The surface this binder covers on its target, a PIN domain-containing protein, is built from helices and the loops beside them. Prolines, leucines and phenylalanines form a nonpolar patch there, with charged side chains nearby.

The target sequence is: MTRPAVDRPRVYADGSALSRYLAGAPGGDQWRAWADEHEADLVVSPLSLTELRGTARWRDRTARDVAQSVGERLELVRFSDQAILRATDVASVLPPFTALHLGTALAHRDVTTVATYEVHLARVAALHGLVVLSPGRPERWWERDTTPWVRG

The starting design is a 64-residue minibinder: MSKREEQFFEVLEKLKEVQERKGRDEEAQEEIFRLLMRIEKAFRNGMTEEQVEEFLEEIEELFQ

This is the structural model for those sequences.
């Protein structure tokens, strides 16, 4: 772990983390308890909101309203050339959306933590020195999951 | 949310569906990654309605 401390650390969330705002989501109570104190630290990307909207679309009107509210209140980070370069570095070992999530998190110096419940993002974020936040999951849960993302 | 942003989200939602459908098809996933990078750059540079239509058409071809 070699990332330096920053004055105002931020938490980059993917759509799997944001989906915990939706009613009935596993770990949702733990997510909301964390967010009650720390939501101001969150940053998200258009990929994060796309994933949340996709999940909410298949539920009901209340889920879609929650997704819209989340998207309106969270700070949106823009993609950058640096995010693309970092995503390209890992594109051969990650799903495309996951690669761009990681690249975006790494490109923003103030981001020290990735909030996710997706195992591939969790694993590579930890390998790159980011803290992984997944309220309701056991500590270091991604280290016990051996499911690979591999070519067929 | 602006009309451009809504169109951008629509394109991304369709591309995410293709990514999930193609699973471990490495050639398809590589094409999806390249398309994602083009979509992201287009959005940063002011994505036009014509570009949205072209991206959706490319995504449809991948979906098949």
């Amino acid at each position: 772990m070699t990332r330096p401390a920053v004055d105002r650390p931020r938490v980059y969330a993917d759509g799997s983390a944001l989906s915990r705002y939706l009613a009935g989501a596993p770990g949702g109570d733990q997510w909301r308890a964390w967010a009650d104190e720390h939501e101001a630290d969150l940053v998200v990307s258009p990929l994060s909101l796309t994933e949340l909207r996709g999940t909410a679309r298949w539920r009901d009107r209340t889920a879609r309203d929650v997704a819209q509210s989340v998207g309106e209140r969270l700070e949106l980070v823009r993609f950058s050339d640096q995010a693309i370069l970092r995503a390209t570095d890992v594109a051969s070992v990650l799903p495309p959306f996951t690669a761009l999530h990681l690249g975006t998190a790494l490109a923003h110096r103030d981001v020290t933590t990735v909030a996710t419940y997706e195992v591939h993002l969790a694993r590579v974020a930890a390998l790159h020195g980011l803290v992984v936040l997944s309220p309701g999951r056991p500590e270091r849960w991604w280290e016990r999951d051996t499911t690979p993302w591999v070519r067929g | 949310m602006s009309k451009r942003e809504e169109q951008f989200f629509e394109v991304l939602e369709k591309l995410k569906e293709v990514q999930e459908r193609k699973g471990r098809d490495e050639e398809a996933q590589e094409e999806i990654f390249r398309l994602l990078m083009r979509i992201e750059k287009a959005f940063r540079n002011g994505m036009t309605e014509e570009q949205v239509e072209e991206f959706l058409e490319e995504i449809e071809e991948l979906f098949q």

All structures and binding outcomes described here are computed predictions, not laboratory measurements.

Two binder helices meet the target. On helix 1, F8, F9 and L12 gather around target P46, while L15, K16 and Q19 lie against target F97. Binder E13 forms salt bridges with target R53 and R57, and binder K16 pairs with target E51. On helix 2, I32, F33, L36, M37 and E40 cover a stretch that includes target P96, L100, I84 and F79, and binder R44 pairs with target D81. Each variant is made from the current lead, the best design so far, and judged against it.

Once E13Y and E26D are introduced, binding is expected to increase over that of the starting design. On helix 1, the tyrosine gives up the glutamate's salt bridges and rests against target G54 and R57, while binder E10 takes over the pairing with R57. On helix 2, the shorter D26 loses steady contact with target R151. Neither edit can be credited alone, and both pass into the current lead.

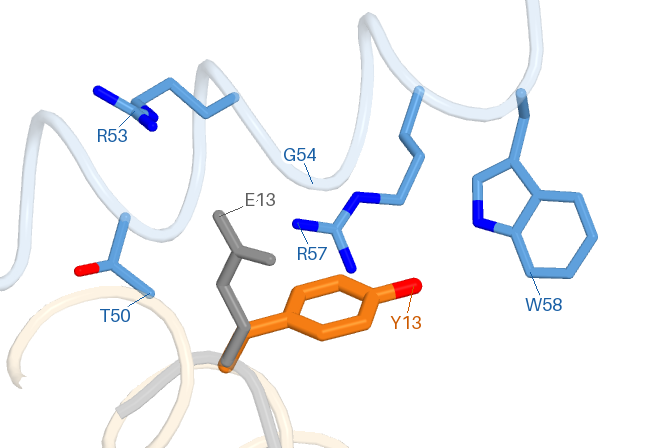
E13Y is shown with the old side chain in gray, the new one in orange, and target T50, R53, G54, R57 and W58 in blue. Only one of the repeated predictions is pictured each time, with dashes for its possible hydrogen bonds; the text follows the consensus of the predictions, so the two can differ.

Predicted affinity following F9Y turns out higher. The phenylalanine on helix 1 touches target P46, L49, T50 and R53, whereas the tyrosine keeps only P46 and L49. Elsewhere, binder R24 comes against target V150. An added hydroxyl may suit a ring lying close to polar residues, though the contacts do not clearly explain the gain. F9Y is carried forward.

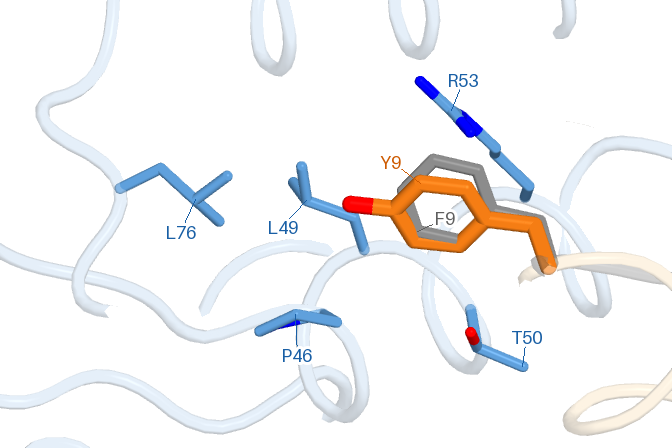
F9Y is shown among target P46, L49, T50, R53 and L76.

With E10Q and K16R applied, binding is predicted to be greatly reduced, and the binder cannot be placed reliably. In the current lead, these helix 1 residues form salt bridges with target R57 and E51, respectively. Glutamine removes a charge, while arginine keeps one but carries it on a longer, broader side chain. Either could upset the fit, and neither is kept.

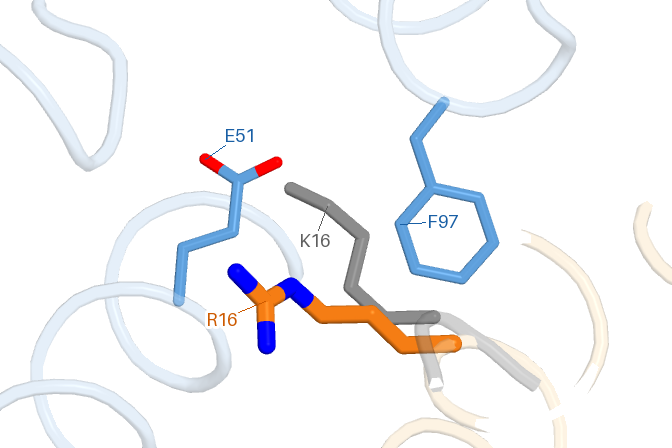
K16R is shown beside target E51 and F97.

Within the binder, K16N and M37F together sharply decrease modelled affinity, leaving no dependable pose. Asparagine is short and neutral, so it cannot reproduce the lysine's salt bridge with target E51. On helix 2, a rigid ring replaces the flexible methionine that fits against target I84 and L100. Lost charge and crowding are both plausible causes, and the current lead stands.

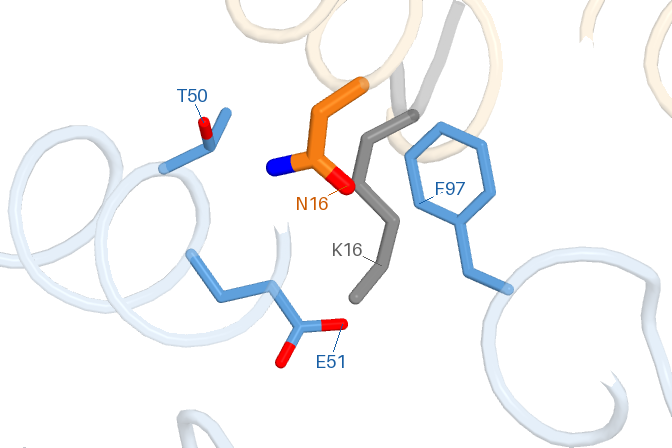
K16N is shown with target T50, E51 and F97.

The binder is altered by L12I and K16S, and its predicted grip is loosened severely. Binder L12 normally nestles against target P46, L47 and T50, and isoleucine moves its branch closer to the backbone. Serine offers neither the lysine's charge for target E51 nor its long stem for F97. Without a trustworthy pose these explanations remain guesses, and both edits are dropped.

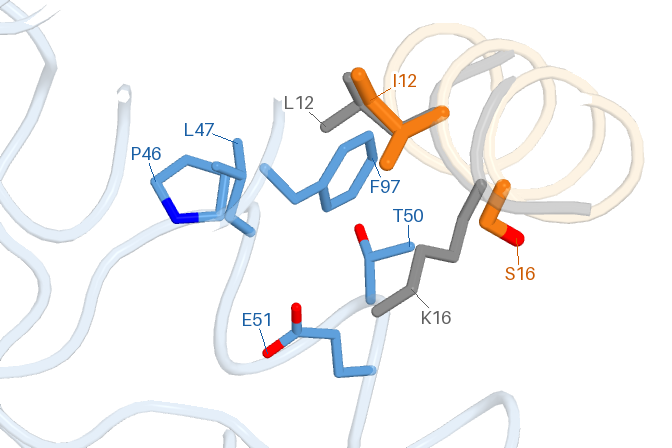
L12I and K16S are laid onto the current lead's pose, near target P46, L47, T50, E51 and F97.

Carrying L15Y, L36Q and M37R, the modelled complex appears far less stable than the current lead. The original residues supply nonpolar contacts across target I84, P96, F97 and L100. Now the binder shifts: Y15 and R37 find no steady partner, Q36 moves to target F79 and I84, and binder F8 and L12 leave target P46. Polar groups probably suit this greasy patch poorly, and the variant is discarded.

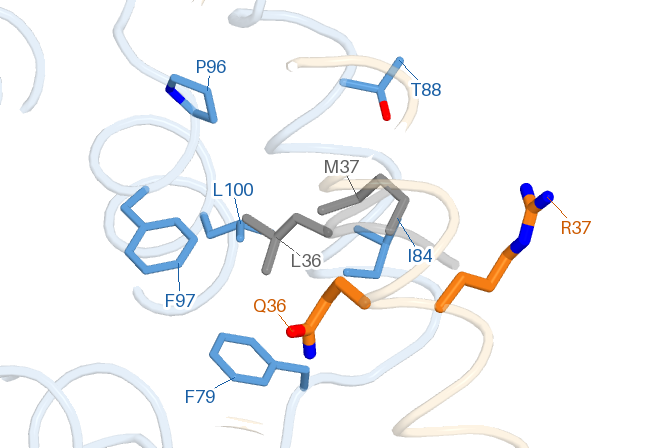
L36Q and M37R are shown with target F79, I84, T88, P96, F97 and L100.

Once K16F is made on its own, binding is expected to fall far below that of the current lead. The ring still touches target E51 and F97, but the salt bridge to E51 is gone. This isolated edit suggests that filling the space is not enough, since a carboxylate beside a nonpolar ring has nothing to balance its charge. The lysine stays.

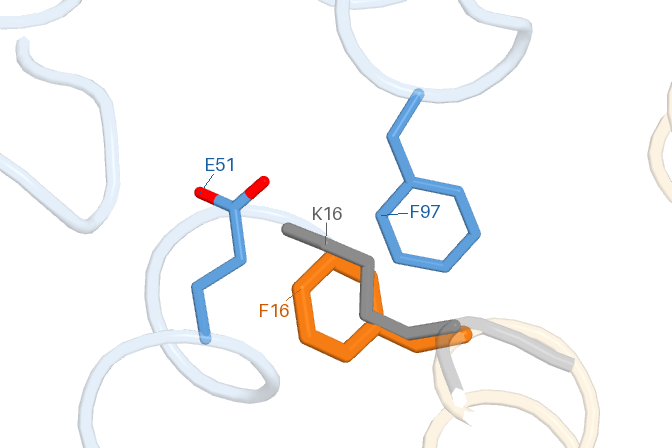
K16F is shown next to target E51 and F97.

Computed affinity following K16I and Q19Y turns out much lower, with no well-defined binding arrangement. Besides removing the partner of target E51, this variant replaces a glutamine that lies on target P96 and F97 and hydrogen bonds to the F97 backbone. A tyrosine is unlikely to reproduce that geometry, although its share of the loss is unknown. Neither edit is adopted.

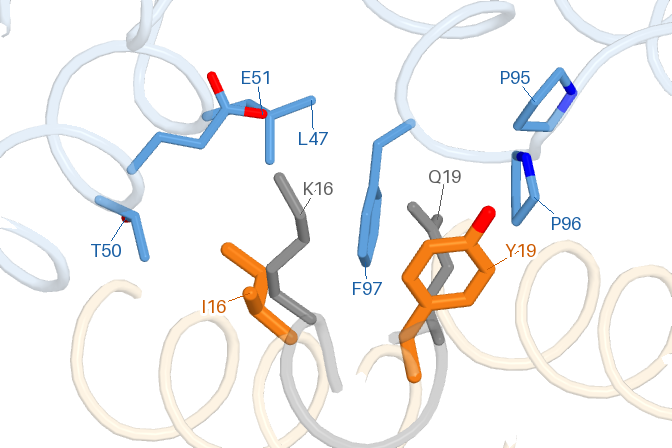
Q19Y and K16I are shown with target L47, T50, E51, P95, P96 and F97.

With K16G and F33V applied, predicted binding drops steeply and the pose becomes uncertain. Glycine removes the side chain that reaches target E51 and F97, and it also tends to destabilize helices. On helix 2, valine is probably too small to span target A87, T88, A91 and P96 as the phenylalanine does. The current lead is retained.

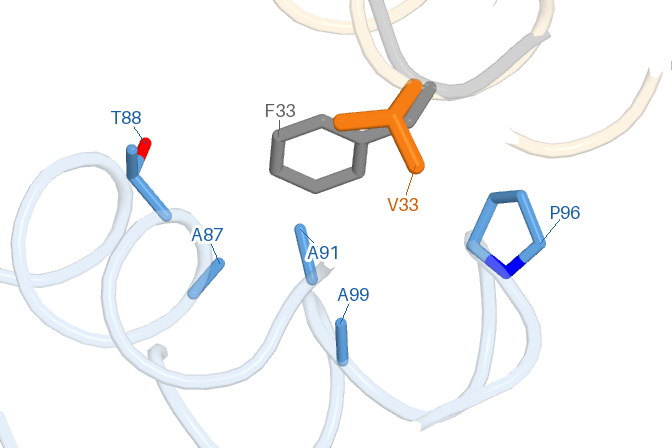
F33V is laid onto the current lead's pose, among target A87, T88, A91, P96 and A99.

The R24Q and E30D edits do not appreciably alter the binder's predicted affinity. In the loop between the helices, R24 leans on target V150, whereas glutamine only grazes target W149. On helix 2, D30 gains a salt bridge with target R151 where E30 has no steady contact. The effects may cancel, or these contacts may simply matter little. Neither edit is carried forward.

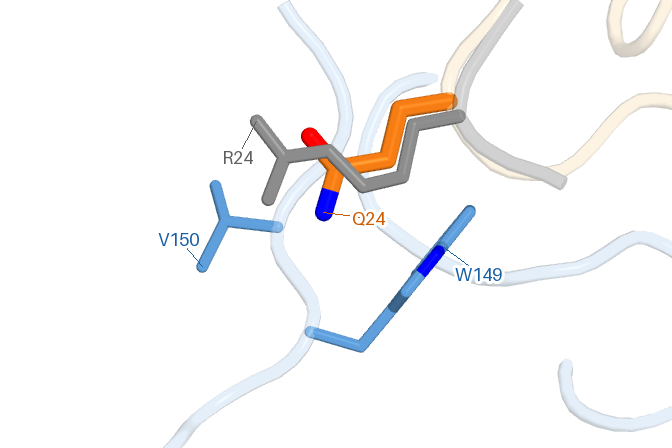
R24Q is shown near target W149 and V150.

The binder is altered by F33N alone, and its computed grip is greatly loosened, with no reliable placement on the target. A small polar amide replaces the ring that covers target A87, T88, A91 and P96. Alanine and proline side chains offer nonpolar surface but no hydrogen bonds, so the likely cause is lost hydrophobic packing. F33 stays.

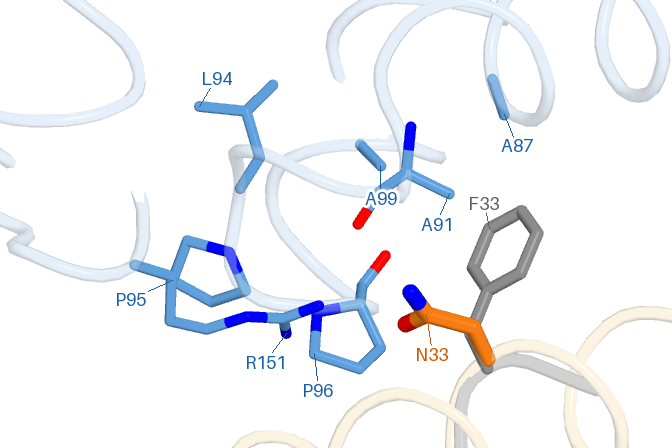
F33N is laid onto the current lead's pose, with target residues including A87, A91, P96 and A99.

Carrying Q29M and R44M, the predicted complex appears much less stable than the current lead, and its geometry is unresolved. Early in helix 2, Q29 only brushes target P96 and R151, while R44, toward the other end, forms a salt bridge with target D81. Both become nonpolar, but the old contacts do not reveal why the loss is so large. The pair is set aside.

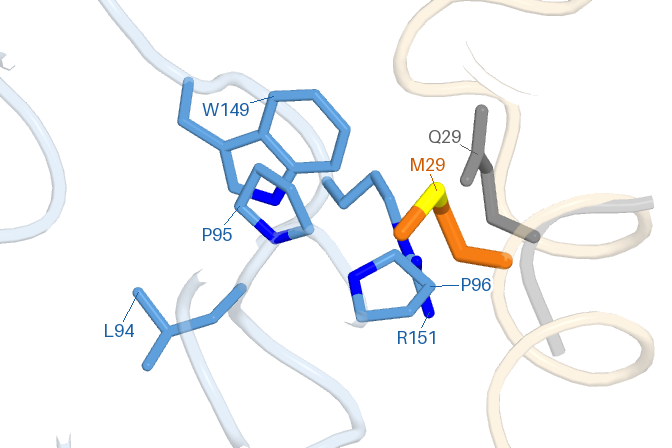
Q29M is laid onto the current lead's pose, near target L94, P95, P96, W149 and R151.

Once E5D, F8L and K16S are combined, binding is expected to decrease sharply, and no clear pose emerges. Each edit shrinks a helix 1 side chain: E5 pairs with target R78, F8 rests on target P46, and K16 reaches target E51 and F97. Given the K16F result, losing the lysine could be enough to explain the drop. None of these edits is kept.

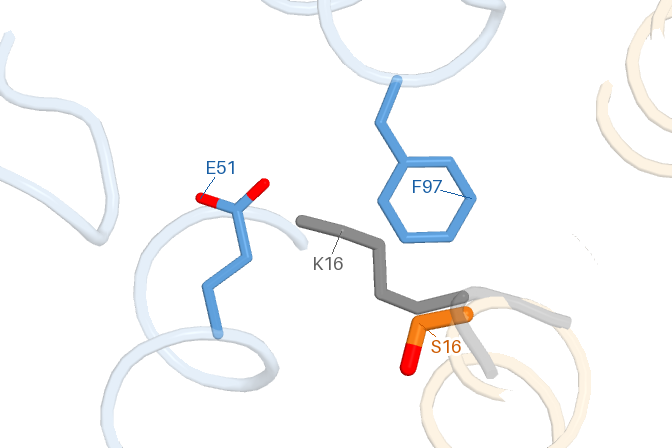
K16S is shown beside target E51 and F97.

Modelled affinity following D26P and E40Y turns out essentially unchanged. On helix 2, the proline still touches target R151 but lacks the salt bridge that D26 makes in the current lead. The tyrosine extends the glutamate's contact with target F79 to I84 and L100, and binder F8 and F43 also meet F79. Added packing may offset the lost charge pair, and the current lead remains.

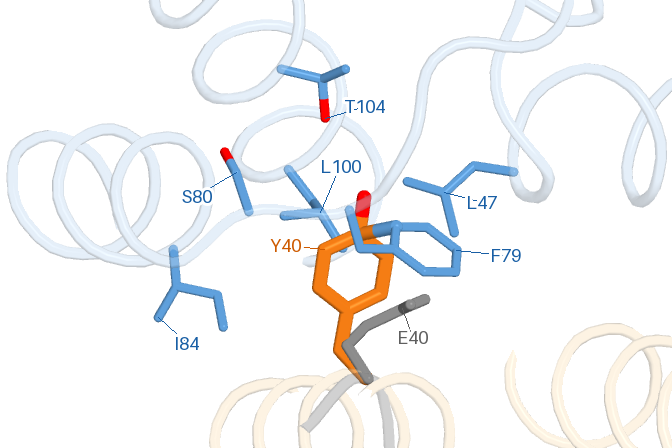
E40Y is shown among target L47, F79, S80, I84, L100 and T104.

With Y9L, L15E and K16Y applied, binding is predicted to be far weaker, and the binder finds no settled position. Helix 1 loses the ring lying on target P46 and L49, gains an acid where leucine meets target F97, and gives up its salt bridge with target E51. Any of these could contribute, and all are discarded.

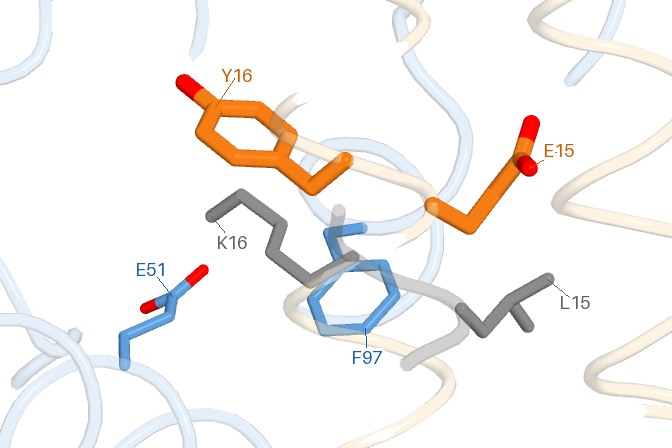
K16Y and L15E are laid onto the current lead's pose, beside target E51 and F97.

Within the binder, Y13D and E40I together increase predicted affinity. In the current lead, Y13 lies on target G54 and R57 and hydrogen bonds to W58. The aspartate instead forms a salt bridge with R57, which binder E10 relinquishes. On helix 2, isoleucine keeps the contact with target F79 and adds L100. Each side chain seems matched to its surroundings, an acid by an arginine and a hydrocarbon by nonpolar residues, though their effects cannot be separated. Both enter the current lead.

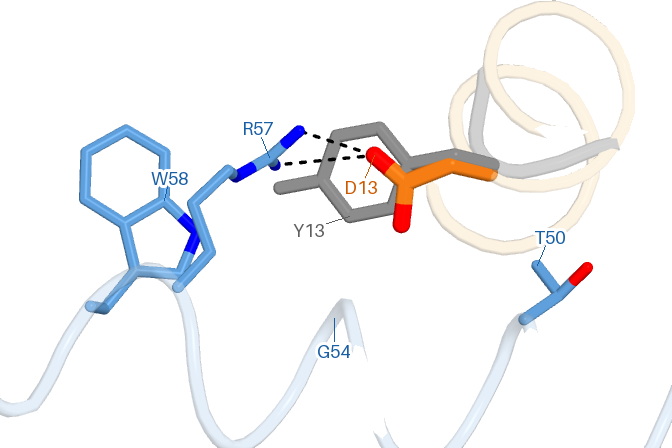
Y13D is shown with target T50, G54, R57 and W58.

The binder is altered by D26A and L36I, which greatly loosens its modelled grip. Position 26 makes only glancing contact before and after. At position 36, isoleucine keeps target P96 and F97 but loses L100, and on helix 1, Y9 loses target L49 and T50 while L12 loses L47. The different branching may disturb how both helices sit, although D26A cannot be ruled out. Both edits are dropped.

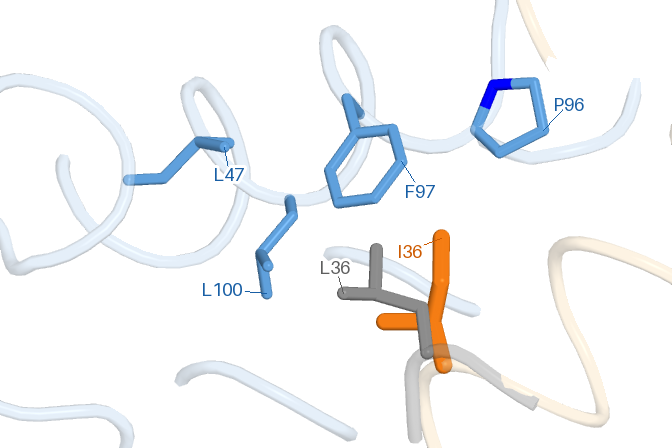
L36I is shown among target L47, P96, F97 and L100.

Carrying E6R, G23K and R44M, the computed complex appears more stable than the current lead. Neither R6 on helix 1 nor K23 in the loop touches the target steadily. Methionine trades the arginine's salt bridge with target D81 and hydrogen bond to the F79 backbone for packing against F79, S80 and D81. Binder K41 now pairs with D81, perhaps compensating, and I40 reaches target I84. All three edits are kept. R44M also occurs in the much weaker variant with Q29M, so that loss probably depends on its companion edit or the surrounding sequence.

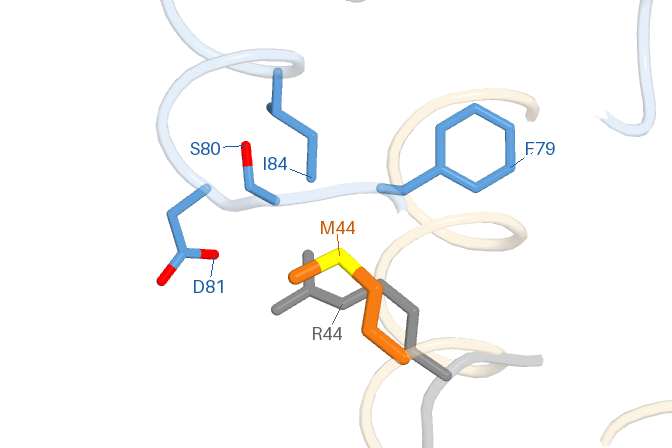
R44M is shown beside target F79, S80, D81 and I84.

Once K41F is introduced, binding is expected to stay about level with the current lead. This helix 2 position keeps its contact with target I84 but loses the salt bridge with D81, while binder Y9 regains target R53. The charge pair thus seems replaceable, but the ring brings no clear benefit and is not adopted.

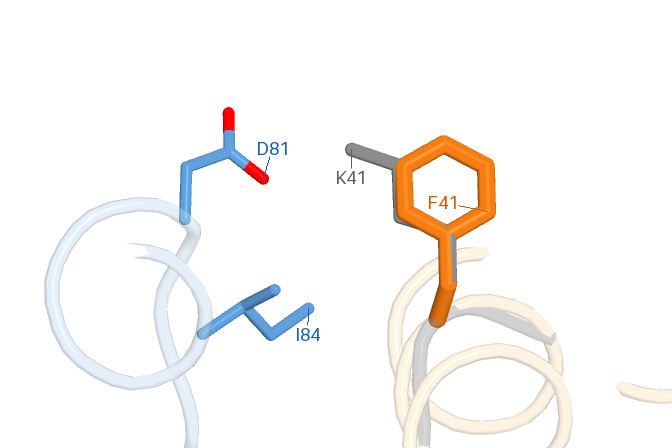
K41F is shown next to target D81 and I84.

The best design overall carries E6R, F9Y, E13D, G23K, E26D, E40I and R44M relative to the start. It is predicted to bind far better than the starting design, and its interface is modelled with confidence.

Its sequence is: MSKRERQFYEVLDKLKEVQERKKRDDEAQEEIFRLLMRIIKAFMNGMTEEQVEEFLEEIEELFQ

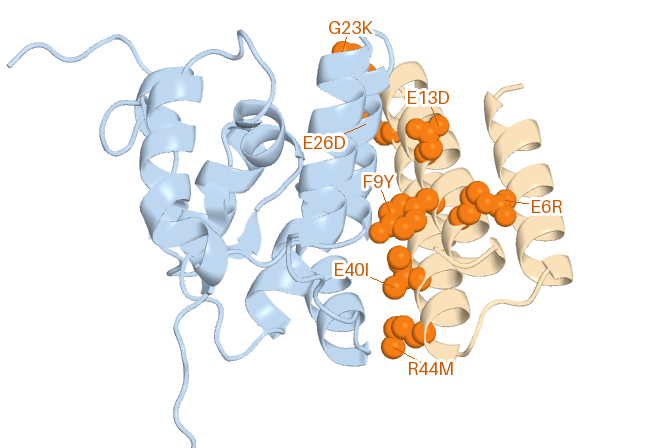
The whole final complex is shown with the target in pale blue, the binder in pale orange, and side chains that differ from the start as orange spheres.

Against this target, the predictions favor a nonpolar binding face with well-placed polar partners. On helix 2, they favor a large ring at F33 over target A87, A91 and P96, with L36, M37 and I40 covering the patch around target L100 and M44 lying by target F79. On helix 1, they favor tyrosine at position 9, alongside F8 and L12 on target P46, and an acid such as D13 within reach of target R57. Binder L15 and Q19 stay against target F97, the glutamine bonding to its backbone, and lysine at position 16 pairs with target E51. The evidence is most direct for Y9, K16 and F33, which are tested by single edits, while the other preferences are inferred from combinations.

The predictions disfavor every variant that replaces binder K16, even the one with arginine. They also argue against shrinking F33 and, less directly, against polar residues at positions 15, 36 and 37 or isoleucine in place of L36. Binder positions 24, 30 and 41 appear more forgiving, so the predictions leave room for variation there while the hydrophobic face and the salt bridge to target E51 are preserved.